# Reading a Binder Against a Ferredoxin-Type Domain

## The two chains and the site

The target is a 2Fe-2S ferredoxin-type domain-containing protein from Bilateria, and the binder is a 91-residue minibinder built from helices.

Target sequence: MGQSQTRSRSQCRSKKEEITVNFLNRDGETFTVKAKVGETLLDTVIDNDVDIDGFGACEGTLACSTCHLVFDEDIYESLPEKLDEEEDMLDLAYGLEDTSRLGCQICLTKEMDNMIARVPEGINDARDV

Starting binder sequence: QFDEFFEKIFEKFKPFLIKFAKKNKKNDEELLGQIFQIFEYHLVKYGGPEEAKRFVAYLKKLTGGKRKKRRKLIKKHQKFMYNKLKKIINQ

Predicted structure:
């Protein structure tokens, strides 16, 4: 049994609508990729080999915060409410912000075309001490 | 109790964290952010999803279920990890 079964390579529907997703890294660079409606942002990162070190360690099982991404408020407000398990994992996240979500929990819709998903910032020295 | 627990986990994964930090020639802030993410990555890969969930359950119990207190405790230990690794990397 394959170790990647929580994320099936063969469940992508051939007629799924494509949208554009922009990953903004810590350096201010934008990586624009095609993503499929109905898939998650974790799927998008994996399928497009987006260069985010250590991303998606638990393969979407809500056992880590390594798929942590930050969103614009309009996108964030359009998302379903976080599961308690997602919020628990976000508590571990480095660089947690008010519009943070786990990418494996973001199911893409047509309305998200051209969305920006930002890789979280570095250390927050004294903001919350 | 949590300080000792966290330090034991950190020491277990320290070699992977050092290797990553030396490979990535980023500024101190970016390095710290990625080091903790890589630490979490290796914790899940080595210990599995259930071990990570037990870790979270322990944190919830220790902080009386209070999310703000839990987040403050985690941020304290993120900074602790950074300071230890920075000292090692700069040797």
């Amino acid at each position: 049994m394959g170790q990647s079964q929580t994320r099936s390579r063969s469940q992508c529907r051939s007629k799924k609508e494509e949208i554009t997703v922009n990953f903004l890294n810590r350096d201010g660079e934008t990586f624009t990729v095609k993503a499929k409606v109905g898939e998650t942002l974790l799927d998008t990162v994996i399928d497009n080999d987006v260069d985010i070190d250590g991303f998606g360690a638990c393969e979407g099982t809500l056992a880590c915060s390594t798929c942590h991404l930050v969103f614009d408020e309009d996108i964030y407000e359009s998302l379903p409410e976080k599961l308690d398990e997602e919020e628990d994992m976000l508590d571990l996240a480095y660089g947690l912000e008010d519009t943070s979500r786990l990418g494996c929990q973001i199911c893409l819709t047509k309305e998200m075309d051209n969305m920006i998903a930002r890789v979280p910032e570095g250390i927050n020295d004294a903001r919350d001490v | 109790q949590f300080d000792e627990f966290f330090e034991k986990i950190f020491e277990k994964f320290k070699p992977f964290l050092i290797k990553f930090a030396k490979k990535n020639k980023k500024n101190d802030e970016e390095l710290l952010g990625q080091i903790f993410q890589i630490f979490e990555y290796h914790l899940v890969k080595y210990g599995g999803p259930e071990e990570a969930k037990r870790f979270v359950a322990y944190l919830k119990k220790l902080t009386g279920g209070k999310r703000k207190k839990r987040r403050k405790l985690i941020k304290k230990h993120q900074k602790f990890m950074y300071n230890k690794l920075k000292k090692i990397i700069n040797q």

Proteins of this family use cysteines to hold an iron-sulfur cluster that carries electrons. Where does the binder sit? One part of the site is a loop running from the target's Ala57 to Thr66, with small residues and cysteines. Beside it lies an acidic helix, where the target's Glu87, Asp88 and Asp91 alternate with greasy Met89 and Leu92. Tyr94 and the stretch around Ile123 complete the surface. The starting binder lays helix 2 along the loop and Ile123, helix 3 between the loop and the acidic helix, and helix 4 along the acidic helix.

Everything said here about structure or binding is computed; none of it has been measured.

## Helices 1 and 3, then the acidic helix

What happens when Phe20→Tyr, on the binder's helix 1, is paired with Val56→Lys on helix 3? The predicted effect is negative. Val56 packs on the target's Asp88, Met89 and Leu92, while Phe20 only grazes Asp53. With both mutations the model no longer places the binder confidently, so no new contacts can be read. One plausible reason is that lysine's charge suits Asp88 but not the greasy Met89 and Leu92. The template stays as it was.

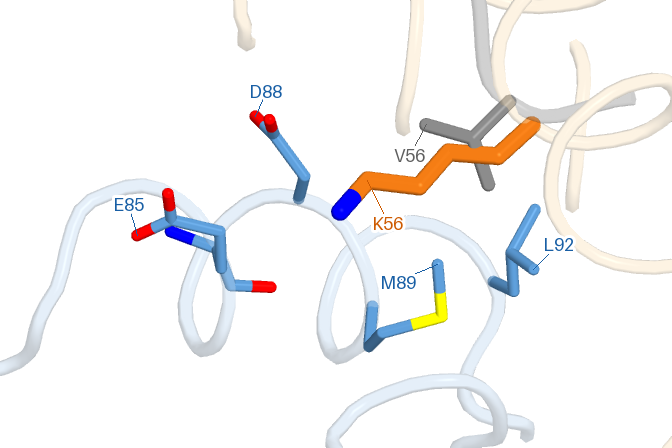
Val56→Lys laid onto the earlier design's pose, with the old side chain gray, the new one orange and the target's Glu85, Asp88, Met89 and Leu92 blue. Dashes in these pictures mark polar contacts in a single prediction; the text goes by what most predictions agree on, which may be fewer bonds.

Does Phe20→Tyr fare differently beside Ile38→Asn, on helix 2? Predicted affinity is essentially unchanged. Tyr20 makes only slight contact with the target's Asp53 and Asp125, and Asn38 gives up the packing of Ile38 on Asp53 without finding a steady partner. Both positions probably sit at the margin of this pose, where little is at stake. The template is kept.

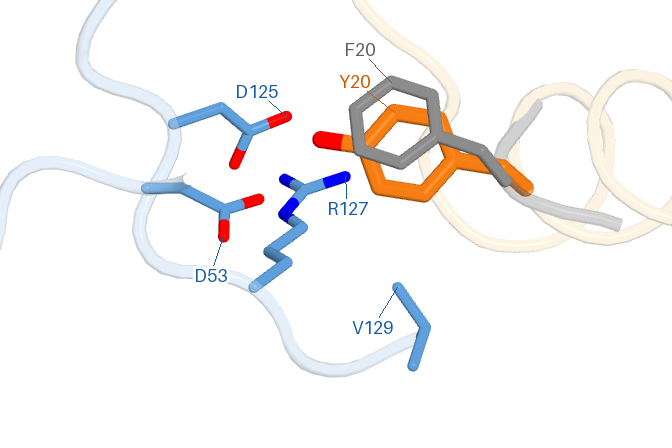
Phe20→Tyr, with the old binder laid onto the new pose, near the target's Asp53, Asp125, Arg127 and Val129.

Now to helix 4: can it do without two arginines, with Arg67→Gly and Arg71→Met together? Predicted affinity falls. In the template, Arg67 forms salt bridges with the target's Glu87, Asp88 and Asp91 and hydrogen-bonds to the backbone of Glu87; Arg71 pairs with Asp91 and packs on Leu96. The variant has no dependable pose. Removing two positive charges from an acidic surface is a likely reason, though the pair cannot say which loss matters more. The template does not change.

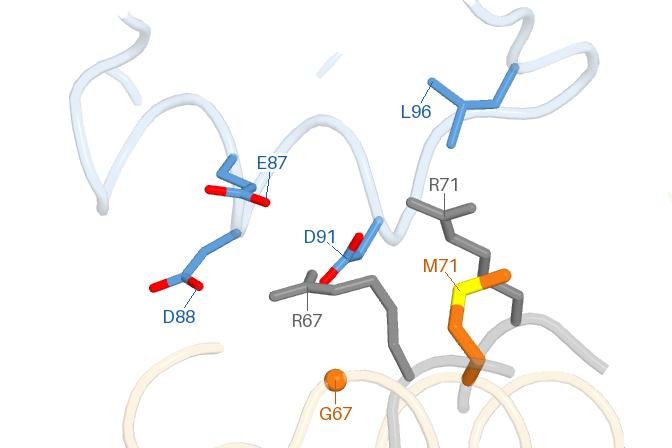
Arg67→Gly and Arg71→Met, with the target's Glu87, Asp88, Asp91 and Leu96.

Could an aromatic ring stand in for the charge, with Arg67→Tyr alongside Ile74→Phe, one helix 4 mutation near the other? Again the predicted effect is negative. Arg67's salt bridges have no equivalent in neutral tyrosine, and Ile74, which packs on the target's Leu92, becomes a bulkier phenylalanine. The model loses confidence in the complex, so the share of each mutation stays open. The template carries on.

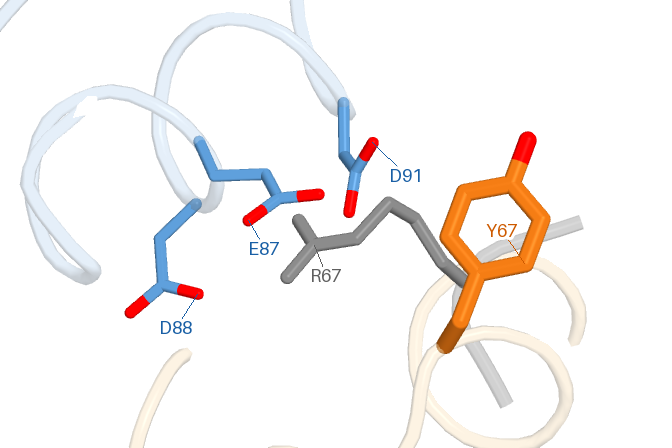
Arg67→Tyr beside the target's Glu87, Asp88 and Asp91.

What if the charge is reversed, with Arg67→Glu, and Gln78→Ala is added further along helix 4? Predicted affinity drops here too. Glutamate would face the target's Glu87, Asp88 and Asp91 with the same negative charge, so repulsion is a fair inference. Gln78 also gives up its packing on Tyr94, and the placement is again unreliable. Arg67 is the position shared by these last three rounds, each time with a different partner. The template holds.

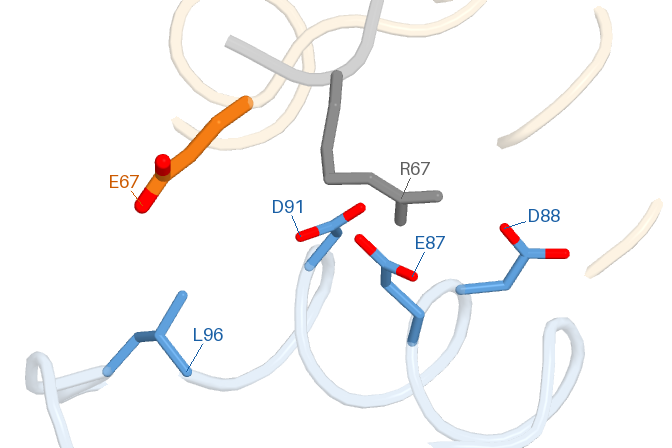
Arg67→Glu beside the target's Glu87, Asp88, Asp91 and Leu96.

## Helix 2 and the cysteine loop

Turn to the start of helix 2: does Glu29→Gln matter, together with Asn24→Ala at the end of helix 1? The predicted effect is neutral. Residue 24 has no steady target contact before or after. Residue 29 trades packing on the target's Ile123 for packing on Arg127, one modest contact for another. The template remains.

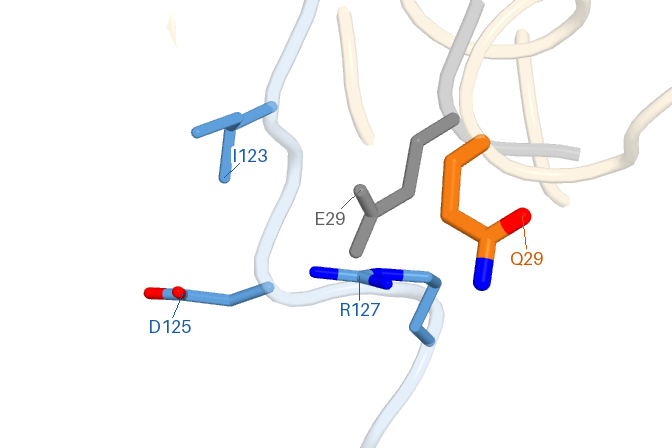
Glu29→Gln near the target's Ile123, Asp125 and Arg127.

How does helix 2 respond to two greasy replacements, Glu30→Leu and Val44→Ile? Predicted affinity stays level. Leu30 only brushes the target's Arg26 and Asn124, where Glu30 packed on Arg26 but sat close to the like charge of Asp27. Ile44 keeps Cys64, gains Ala63 and leaves Ala57 and Cys58. The binder's Tyr41 and Gln78 each lose a contact, so gains and losses may simply offset. The template is not replaced.

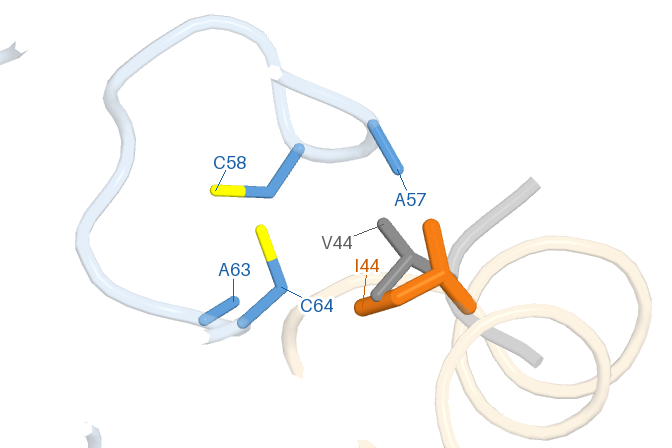
Val44→Ile against the target's Ala57, Cys58, Ala63 and Cys64.

Would a shorter, neutral side chain serve the loop, with Glu40→Asn on helix 2 and Gln78→Arg on helix 4? The model sees no real difference in binding. Glu40 packs on the target's Cys64, Ser65 and Thr66 and hydrogen-bonds to Ser65; Asn40 keeps Cys64 and hydrogen-bonds to the backbones of Ala63 and Ser65. Arg78 swaps its packing on Tyr94 for a hydrogen bond to the backbone of Leu92. The pose shifts as well, so asparagine appears able to replace glutamate here, at least in this company. The template stands.

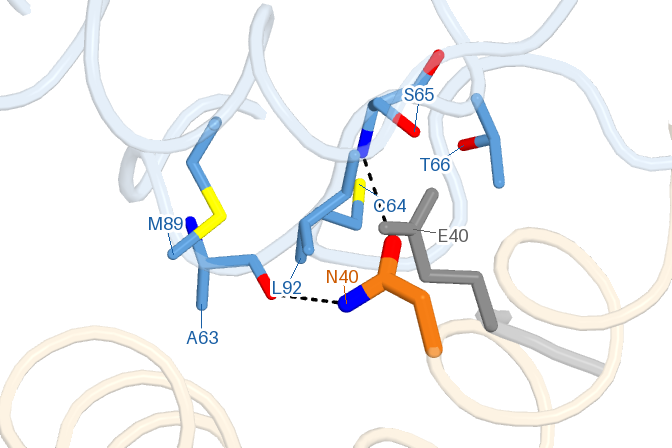
Glu40→Asn at the loop, with the target's Ala63, Cys64, Ser65, Thr66, Met89 and Leu92.

## Between the helices

What comes of Tyr41→Phe on helix 2, joined to Val56→Lys on helix 3? Predicted affinity falls. Tyr41 packs on the target's Gly54 and Ala57, and Val56 on Asp88, Met89 and Leu92; afterwards the model cannot settle the complex. This is the second negative round containing Val56→Lys, and Phe20→Tyr, its earlier partner, was neutral in other company. Suspicion therefore leans toward the lysine, but Tyr41→Phe is not cleared. The template is unaltered.

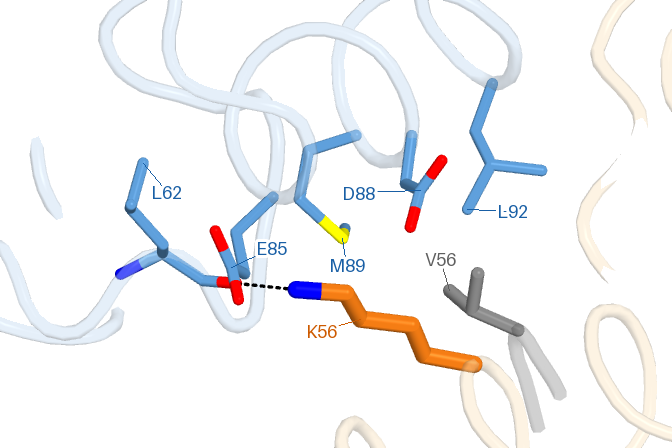
Val56→Lys near the target's Leu62, Glu85, Asp88, Met89 and Leu92.

And on helix 1, what do Phe20→Ile and Asn24→Asp do? Next to nothing, by prediction: affinity is flat. Ile20 loses the faint touch on the target's Asp53, and residue 24 still has no steady contact. With so little interface at either position, little change is what one would expect. The template continues.

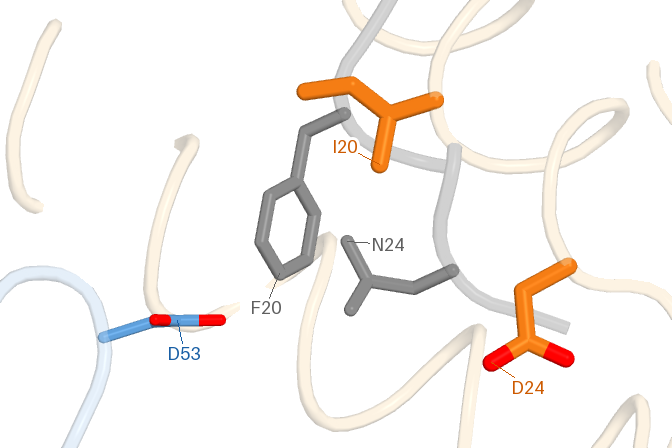
Phe20→Ile and Asn24→Asp, with the target's Asp53.

Does trimming a side chain on helix 4 show, with Ile74→Val alongside Asn24→Ser on helix 1? The predicted effect is nil. Val74 still packs on the target's Leu92, as Ile74 did, and Ser24 touches nothing steadily. A slightly smaller greasy residue seems to do the same job. The template persists.

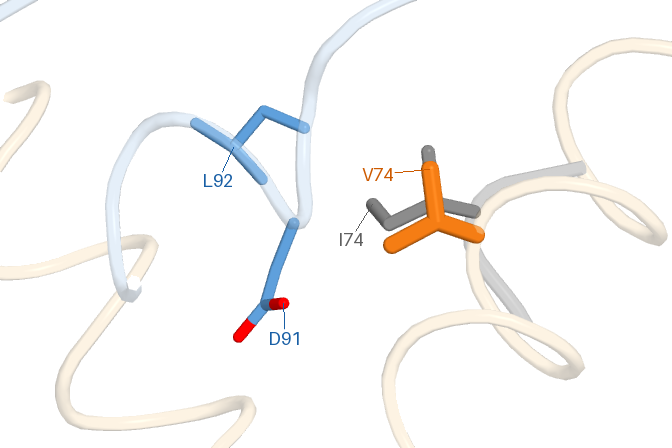
Ile74→Val beside the target's Asp91 and Leu92.

Then what of a polar residue at that same place, Ile74→Gln on its own? The predicted effect is positive, and this variant becomes the template. Gln74 still packs on the target's Leu92, so the direct contact does not explain the gain. The pose shifts: the binder's Gln34 now packs on Ile123 and Phe36 on Leu92, while Arg71 loses its salt bridge with Asp91. The new packing may help, but the contacts leave the cause uncertain.

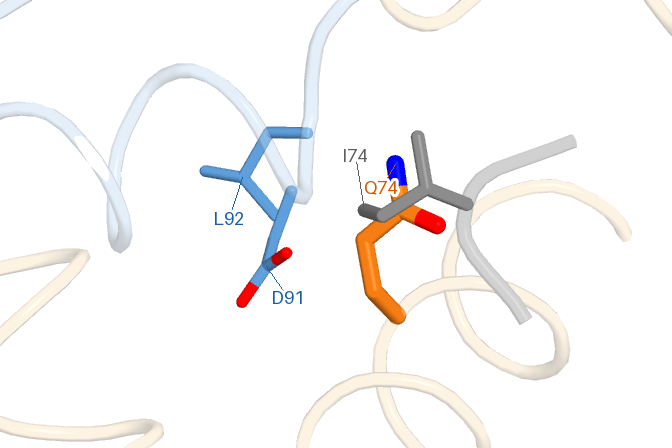
Ile74→Gln beside the target's Asp91 and Leu92.

## The ends of the site and its middle

Gln34, on helix 2, now touches the target; can it become charged, as Gln34→Lys alone? Predicted affinity falls sharply. Gln34 packs on the target's Ile123, and with lysine there the model has no trustworthy placement. A positive charge against a greasy isoleucine is a reasonable suspect. The template, with its Gln74, is retained.

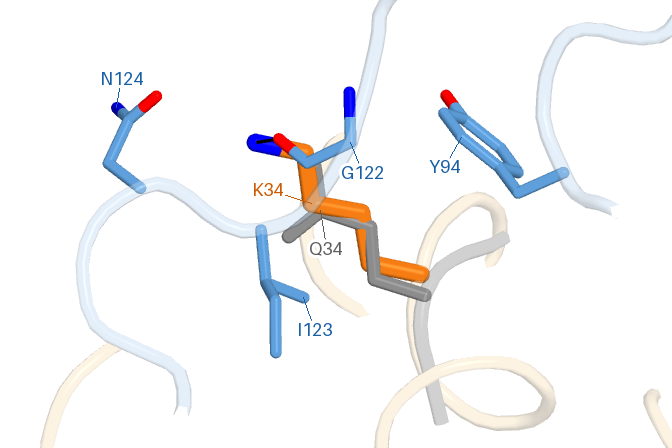
Gln34→Lys near the target's Tyr94, Gly122, Ile123 and Asn124.

What happens when Glu40→Asn returns on helix 2, this time with Val56→Met on helix 3? Predicted affinity rises by a wide margin, and the pair enters the template. Met56 packs on the target's Asp88, Met89 and Leu92, where Val56 had been reaching only Met89. Asn40 hydrogen-bonds to the backbone of Ala63 and packs on Cys64 and Leu92. Methionine's longer greasy side chain may account for the wider contact, but the two mutations came together and the credit cannot be divided.

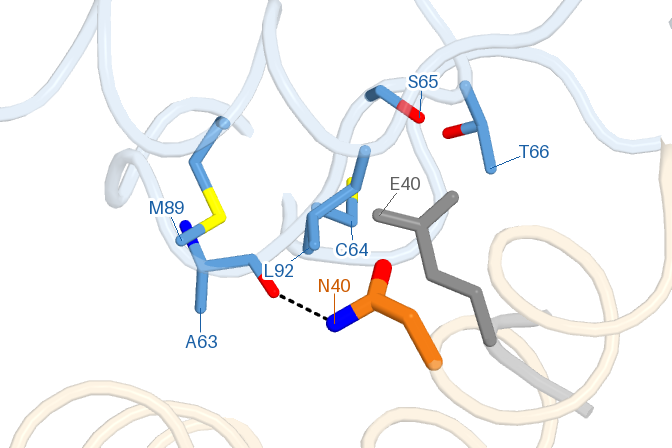
Glu40→Asn with the target's Ala63, Cys64, Ser65, Thr66, Met89 and Leu92.

If methionine fits at 56, does it also fit nearby on helix 3, as Lys53→Met alone? Here the predicted effect is strongly negative. Lys53 packs on the target's Ala63 and hydrogen-bonds to the backbone of Thr61; Met53 keeps the packing but has no side-chain group to make that bond. The pose also moves, and Gln37 loses its hydrogen bond to the backbone of Tyr94. The missing polar contacts are the likely cost. The template is left alone.

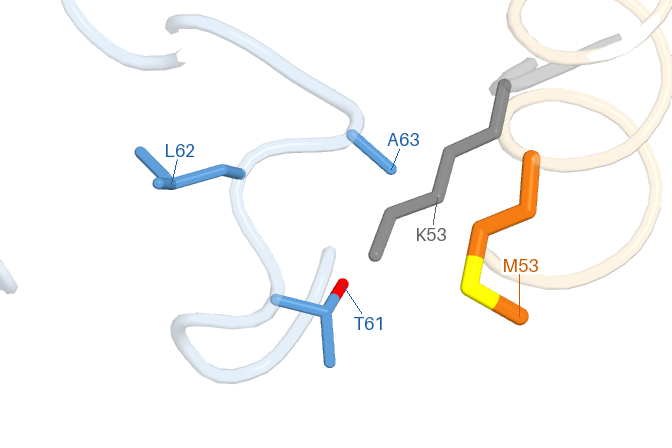
Lys53→Met beside the target's Thr61, Leu62 and Ala63.

Can leucine replace the other lysine on helix 3, as Lys60→Leu alone? Predicted affinity falls steeply. Lys60 forms a salt bridge with the target's Asp88, which neutral leucine cannot do, and the modeled complex loses its definition. Losing a charge pair at an acidic residue is the simplest inference. The template is unchanged.

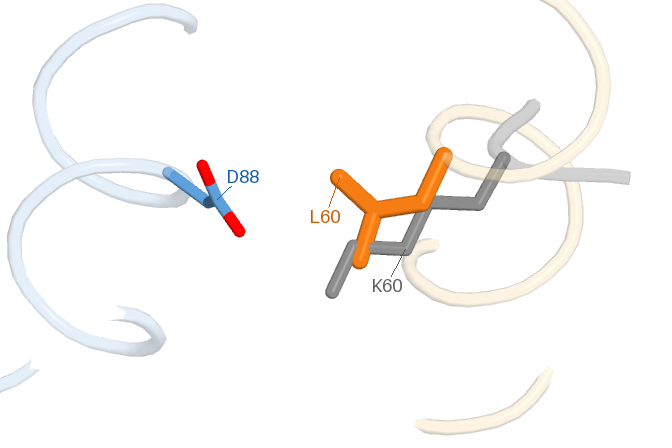
Lys60→Leu beside the target's Asp88.

Last, what do Phe36→Leu and Ile38→Glu do together on helix 2? Predicted affinity rises, and both join the template. Leu36 keeps the packing on the target's Leu92 with a smaller side chain. Glu38 gives up Ile38's contact with Ala126 and finds no steady replacement. Elsewhere, the binder's Pro49 gains Cys58 and Lys53 gains Thr61, while Met56 loses Leu92. These changes are mixed, so neither the cause nor the share of each mutation is clear.

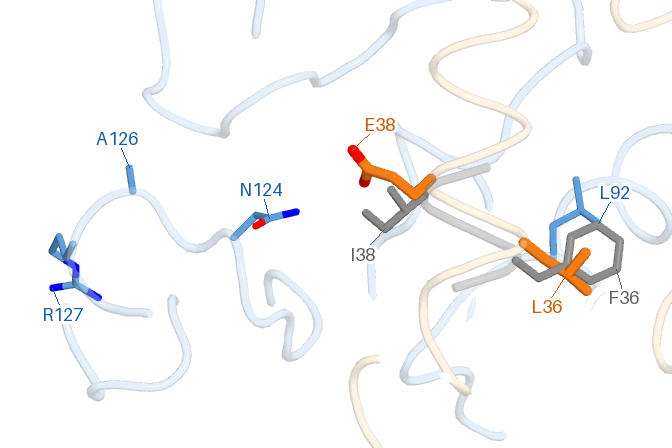
Ile38→Glu and Phe36→Leu near the target's Leu92, Asn124, Ala126 and Arg127.

## The complete interface

The variant from that last round is the best design overall, with predicted affinity far above the start. It carries Leu36, Glu38, Asn40, Met56 and Gln74, and the model places it with confidence.

Final binder sequence: QFDEFFEKIFEKFKPFLIKFAKKNKKNDEELLGQILQEFNYHLVKYGGPEEAKRFMAYLKKLTGGKRKKRRKLQKKHQKFMYNKLKKIINQ

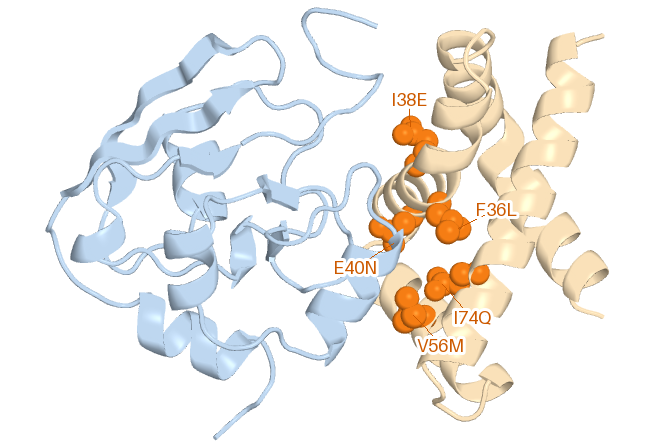
The whole final complex, target pale blue and binder pale orange, with side chains that differ from the start as orange spheres.

## What this target wants from a binder

The predictions favor positive charge along the target's acidic helix. In the final model, Lys60, Arg67, Arg70 and Arg71 all form salt bridges there. Lys60→Leu costs a great deal on its own; every replacement of Arg67 tried also does worse, though always with a companion mutation. Arg70 was never varied, so its value is inferred from contacts alone.

Between those charges, position 56 appears to want a greasy side chain that reaches Met89. Methionine appears in a strongly favored pair, and lysine in two disfavored ones.

At the loop, Lys53 should keep both its packing and its hydrogen bond to the backbone of Thr61. Asparagine at 40 is accepted: neutral in one pairing, part of a large gain in another. Near Ile123, Gln34 is best left uncharged.

Position 74 tolerates valine and favors glutamine, for reasons the contacts do not settle. Leu36 and Glu38 are favored as a pair only, while positions 20 and 24 seem to matter little. What should a designer avoid, then? By these predictions, removing positive charge facing the acidic helix, adding it against greasy Ile123 or Met89, and giving up hydrogen bonds to the loop's backbone.